# Fitting a nanobody to the mixed surface of a DUF1579 protein

A surface that mixes hydrophobic side chains, charged groups and exposed strand backbone makes several demands on a binder. It must cover the nonpolar patches, replace the hydrogen bonds that buried polar groups once made with water, and do both without crowding. Here that surface belongs to a DUF1579 domain-containing protein from Pseudomonadota, and the binder is a nanobody.

Target sequence: MNPVDRFSIETHAGPYESWPGRSRVLVGGRPADVTVPGYTLLRQFETRAGYLLVTDYDCPFEEAVTFSLLSKDLGKVLAQRTVGAMYGSYWLDDVTWTDERRFTATFVDVDGRWEFTIRDWSLPFVFSRLKMARVASSDRA

Starting nanobody: QLQLVESGGGLVQAGGSMRLSCAASRNVNFTQAGWHRQAPGKQRELVAKIGWINIYYADSVKGRFTISRDNTKNTVYLQMNSLKVEDTAVYYCAAATPSISQLYWGQGTQVTVSS

Predicted complex (target, then binder):
């Protein structure tokens, strides 16, 4: 899967503490009908299932990095998963695709990796279209 | 394609100051840029990051180091004041845009603080 360069997210006015928790997705600067958590767009990919957008809040004392899978028609969010640490700063390092449905994410100076799988379908309240698993660094000791 | 080139490192006495620069090879709108360092025998650590909205500093450098950027020159700076021997390390610039998969890294520049 290759990164794309067609998305941005809206900017918010006023003090940071007053901003809503979600931002509208823009396609070539024009609003789409979906929102994502966060205030900055870190990565964007086209996938077989739709578009993967990676966002954060750019918070100095707590990072929450959200992986949002959008439908191809940009009408809805198919799945979201969030990686974060209380009182930590996560700088997204790499998003590496191992095949059309699987990728890993690493964070600079954070041990281990997060493995993601895009499933073919989902059931509400049973399982997500986006599987996430933390893999500890015991493999690297 | 995109290349980051660090400059400004060298030898400096403790208590002194130094300014590192990191120039991008083309005009880009970074969502994240920053500096990491690696001392001999230690893990690489984040020193400072300038994000889209906010700036981060490692506790060990707060009040002494200042990160900034000049988008007209595609350059990120690290102003290092009140340098300590513990600041001795190779300093690496890193940066990202939303249209990449992997963080860009520079080759590194040596900073040596003598007592």

All structures and binding outcomes described here come from calculation, and none has been measured. Numbering runs sequentially along each chain and follows no antibody convention.

In the starting model, side chains from all three binding loops (CDRs) and the framework gather around target W91. CDR2 meets target D58, while CDR3 pairs its backbone with that of target Q44, D93 and V95. Each design modifies the running best and is compared with it.

## 1. N54Q

The CDR2 mutation N54Q brings a large predicted loss of binding. Binder N54 rests against target P60 and hydrogen-bonds to target D58 through both its backbone and its side chain. Glutamine keeps the amide but holds it one methylene farther out, which may spoil that geometry. The variant has no reliable bound model, and the starting design remains the running best.

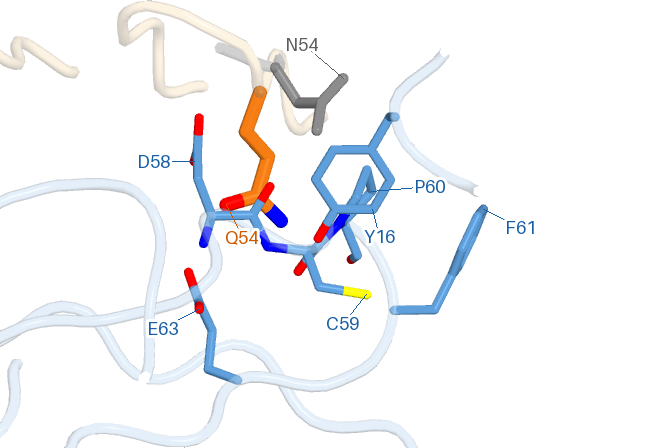
N54Q overlaid on the earlier pose, with the old side chain gray, the new one orange, and target Y16, D58, P60 and their neighbors blue. Only one of the repeated predictions is pictured each time, with dashes for its possible hydrogen bonds; the description keeps to bonds found in a majority of the models.

## 2. T97W

Predicted affinity falls steeply with T97W in CDR3, and threonine stays. It only grazes target L42 and R43, but sparse contact need not mean spare room. A bulky indole could distort the loop just ahead of its backbone pairing with the target, although the variant cannot be placed well enough to tell.

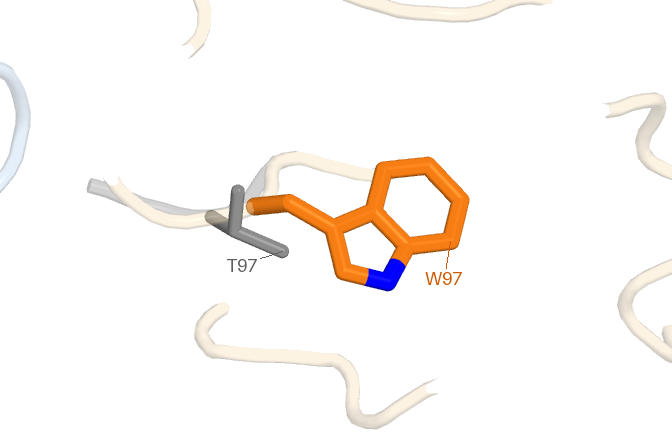
T97W overlaid on the earlier pose, with no target residue close enough to be drawn.

## 3. W52N

W52N, in CDR2, is predicted to stabilize the complex. Asparagine gives up the tryptophan's packing against target T40 but keeps the backbone hydrogen bond to target D58. Elsewhere, binder Q32 gains a hydrogen bond to target D56 and binder R44 a salt bridge to target D109, while binder L103 loses a backbone bond to target D94. A smaller, polar residue may settle more easily beside this acidic patch. W52N is carried forward.

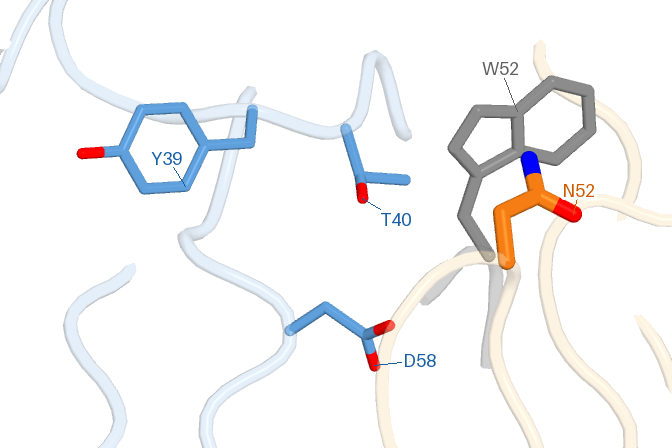
W52N beside target Y39, T40 and D58.

## 4. S101E

The calculation strongly disfavors S101E in CDR3, so it is set aside. The serine lies against target F45, and its backbone hydrogen-bonds to target R43 and V95. No dependable pose emerges with glutamate, whose length and charge probably suit this close, partly nonpolar fit poorly.

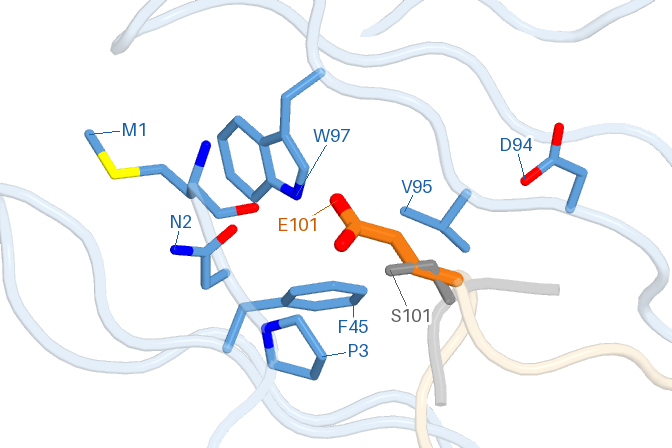
S101E overlaid on the earlier pose, near target P3, F45, D94 and V95.

## 5. S99T+L103I

Together, S99T+L103I are predicted to diminish binding greatly, and neither is kept. In CDR3, S99 contacts target D5, while L103 lies against target W91 and D93 and pairs with the D93 backbone. Both replacements branch at the beta carbon, which could crowd a closely paired main chain. The new contacts are uncertain, and either mutation or both could be responsible.

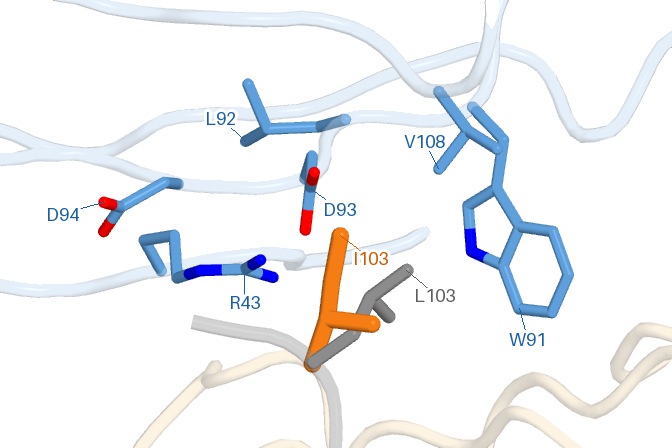
L103I overlaid on the earlier pose, near target W91, D93 and D94.

## 6. K49V

K49V in CDR2 gives a large predicted loss, leaving the running best unchanged. The lysine leans on target W91, and its long chain and positive charge are both good general partners for an aromatic ring. Valine may simply fail to reach, though no trustworthy bound structure is available to check this.

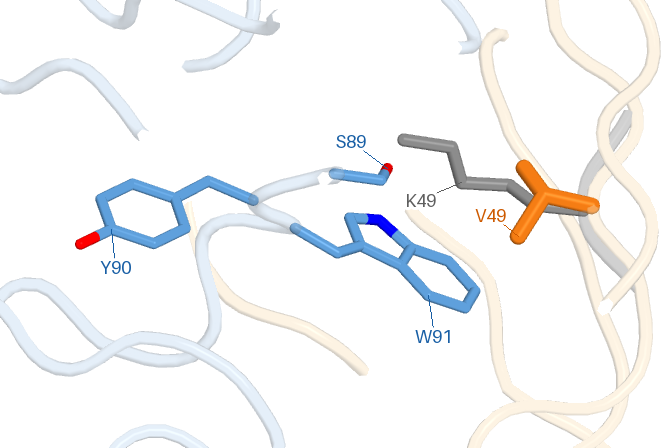
K49V overlaid on the earlier pose, beside target S89, Y90 and W91.

## 7. I100S

Predicted affinity rises with I100S in CDR3. Isoleucine meets target R43 through packing and a backbone hydrogen bond, whereas serine only brushes target P3, R43 and F45.

The new contacts appear in CDR1. Binder T31 now bonds to the backbone of target L41 and touches target L42, and binder Q32 trades hydrogen bonds to target D56 and W91 for one to R43. In CDR2, Y56 loses contact with target S89. Removing bulk beside the target arginine may let the neighboring loop seat better. I100S joins W52N in the running best.

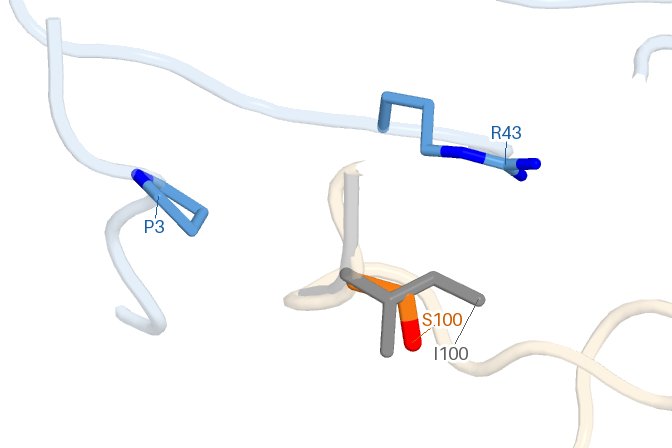
I100S beside target P3 and R43.

## 8. G51E+Y56F

The CDR2 pair G51E+Y56F is predicted to destabilize the complex severely and is dropped. Binder G51 lies at the edge of target D58, and binder Y56 now rests on target P60. Glutamate would bring bulk and a like charge toward the aspartate, while phenylalanine removes only a hydroxyl. Repulsion is plausible, but the variant has no reliable pose and the two effects are not separated.

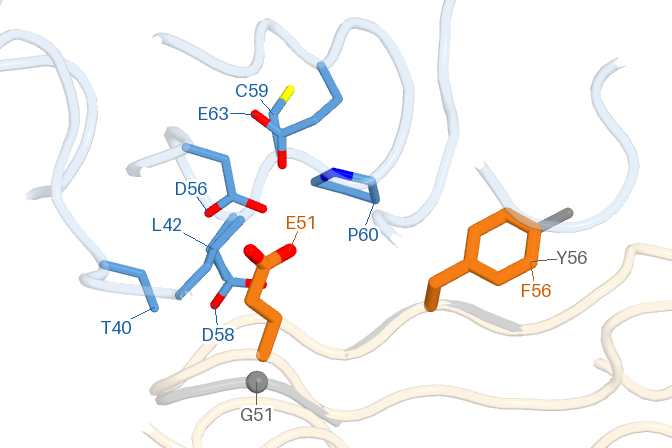
G51E+Y56F overlaid on the earlier pose, near target D56, D58, P60 and E63.

## 9. Q32W

With Q32W in CDR1, predicted affinity falls sharply, so glutamine is retained. It fits against target L42 and W91 while hydrogen-bonding to target R43 and the backbone of target L92. An amide can both donate and accept hydrogen bonds, whereas the much larger indole offers only a donor. That mismatch may be why no convincing bound arrangement is found.

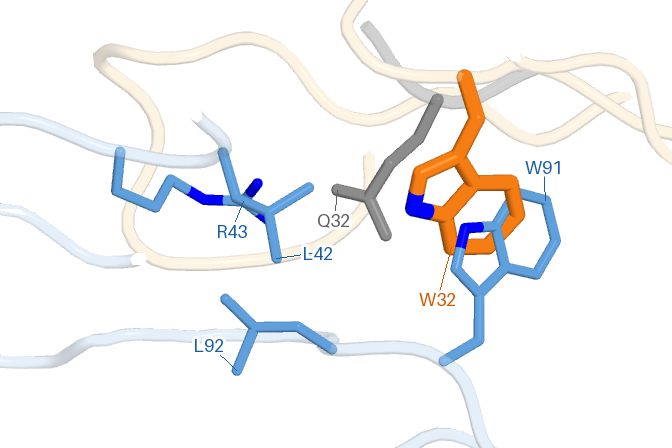
Q32W overlaid on the earlier pose, among target L42, R43, W91 and L92.

## 10. G34R+Y56F

G34R+Y56F is heavily disfavored by the calculation and goes no further. In CDR1, G34 has only glancing contact with target W91, and arginine adds similarly light contacts with target L92, D93 and V108. The binder's ring at position 56 moves from target P60 to W91, and binder K49 gains a salt bridge to target D58. Meanwhile, binder T31 loses its hold on target L41 and L42, and binder Q32 its bond to target R43. CDR1 appears displaced, though this pair alone cannot show which mutation is responsible.

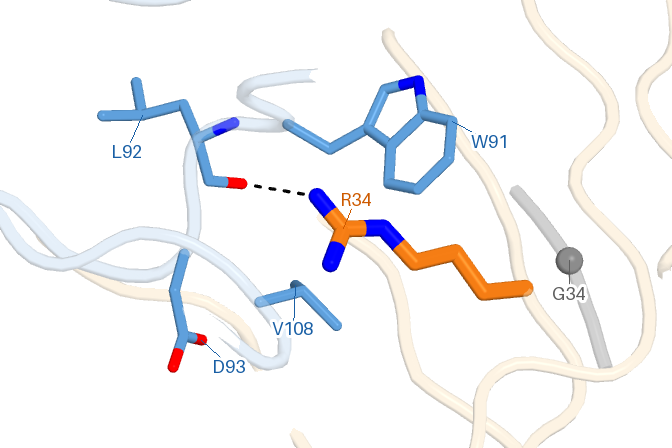
G34R beside target W91, L92, D93 and V108.

## 11. G34K

On its own, G34K produces a large predicted loss. Unlike glycine, lysine forms a salt bridge with target D93, bonds to the backbone of target L92 and touches target V108. Binder L46, Y56 and S101 gain contacts too. Yet the same T31 and Q32 interactions vanish from the binder as in design 10, suggesting that attractive local contacts do not repay a disturbed fit. Glycine stays.

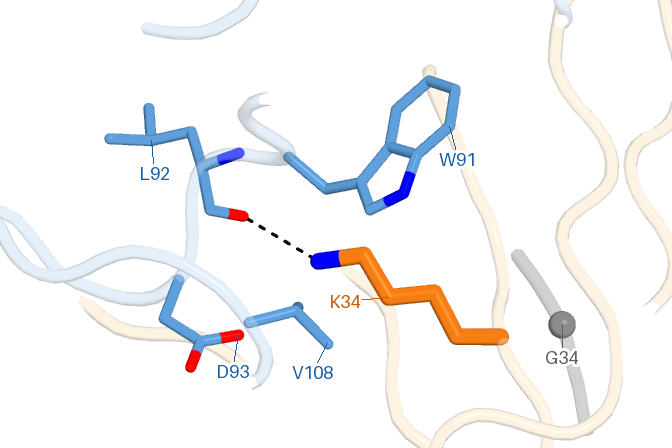
G34K beside target W91, L92, D93 and V108.

## 12. G34V

G34V is predicted to diminish binding markedly and is not adopted. Valine makes no persistent target contact. Binder H36, K49 and Y56 pick up interactions, but T31 again loses its contacts and Q32 no longer packs against target L42. Since a short, neutral side chain also fares badly, position 34 probably needs the small size or backbone freedom of glycine.

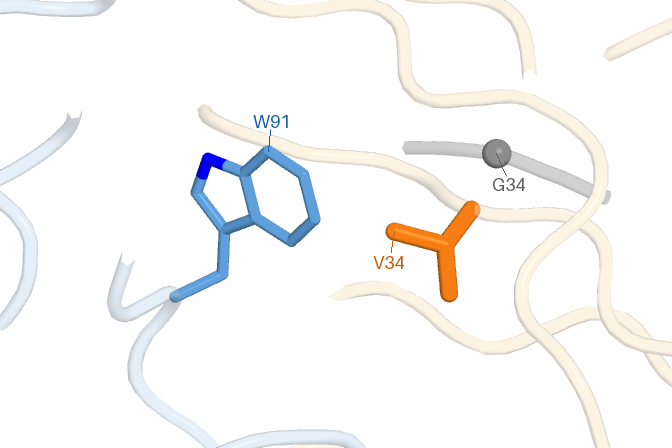
G34V beside target W91.

## 13. T31S+I55T

The combination T31S+I55T is predicted to boost binding and becomes the running best. Binder T31's hydrogen bond and packing give way to light serine contacts along target T40 to R43. Binder position 55 just skims target P60 before and after, and binder I53 loses its packing against target Y39. These contacts do not explain the gain, and neither mutation can be credited alone.

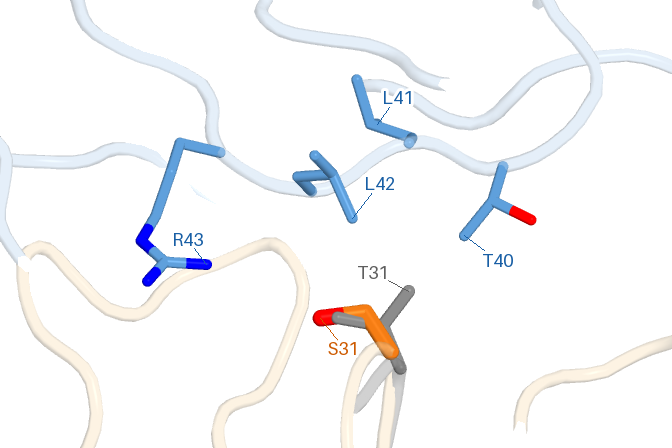
T31S beside target T40, L41, L42 and R43.

## 14. K49F+I53L

A large predicted loss follows K49F+I53L in CDR2, and both are discarded. Binder K49 lies on target W91, while binder I53 nestles against target Y16, W19 and D58 and bonds to D58 through its backbone. A rigid ring in place of lysine, or altered branching at position 53, could upset these fits. The variant cannot be positioned reliably, so the cause remains open.

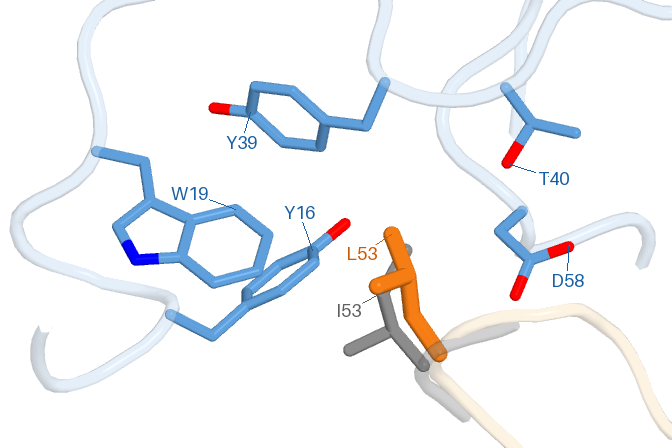
I53L among target Y16, W19, Y39, T40 and D58.

## 15. S31G

S31G in CDR1 is disfavored by the calculation, so serine stays. Its light contacts along target T40 to R43 shrink to a touch on T40, although binder L46 gains packing against target W91 and binder I53 against target Y39. Glycine may leave the loop too flexible or this stretch of target too bare.

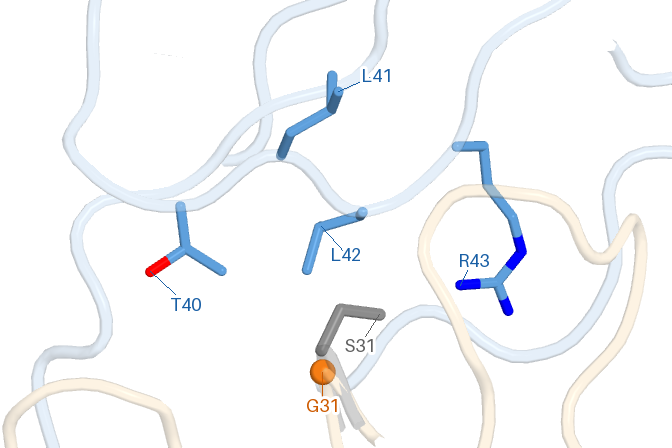
S31G beside target T40, L41, L42 and R43.

## What the predictions favor

The best design overall is design 13, which carries T31S+W52N+I55T+I100S. It shows a large predicted gain over the start, and its interface is modelled with confidence.

Final nanobody: QLQLVESGGGLVQAGGSMRLSCAASRNVNFSQAGWHRQAPGKQRELVAKIGNINTYYADSVKGRFTISRDNTKNTVYLQMNSLKVEDTAVYYCAAATPSSSQLYWGQGTQVTVSS

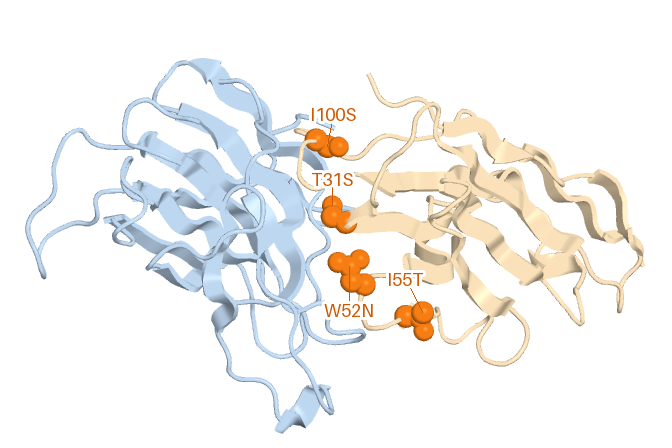
The final complex, with the target pale blue, the binder pale orange and the side chains that differ from the start shown as orange spheres.

The predictions favor a binder that surrounds target W91, here with Q32, H36, K49, A94 and L103, and covers target V108 with framework H36 and W105. Backbone hydrogen bonds supply much of the rest. Binder P98, S101 and L103 pair with target Q44, V95 and D93, respectively, while binder residues 52 to 54 converge on target D58 and set the hydrophobic I53 against target Y16 and W19.

Among the binder side chains compared, the calculation prefers glutamine's amide at 32, glycine at 34, the long lysine at 49 and the shorter amide of asparagine at 54. Small polar residues are favored at 52, 97, 100 and 101, as are serine at 31 and threonine at 55 taken together.

The predictions argue against adding a side chain at 34, placing tryptophan at 32, 52 or 97, introducing glutamate at 101, or trimming 31 to glycine. Glutamate at 51 and beta branching at 99 and 103 are also suspect, though they appear only in paired mutations. On this surface, compact side chains that leave the loops room to seat tend to fare better in the models than larger ones, even when the larger residue adds contacts.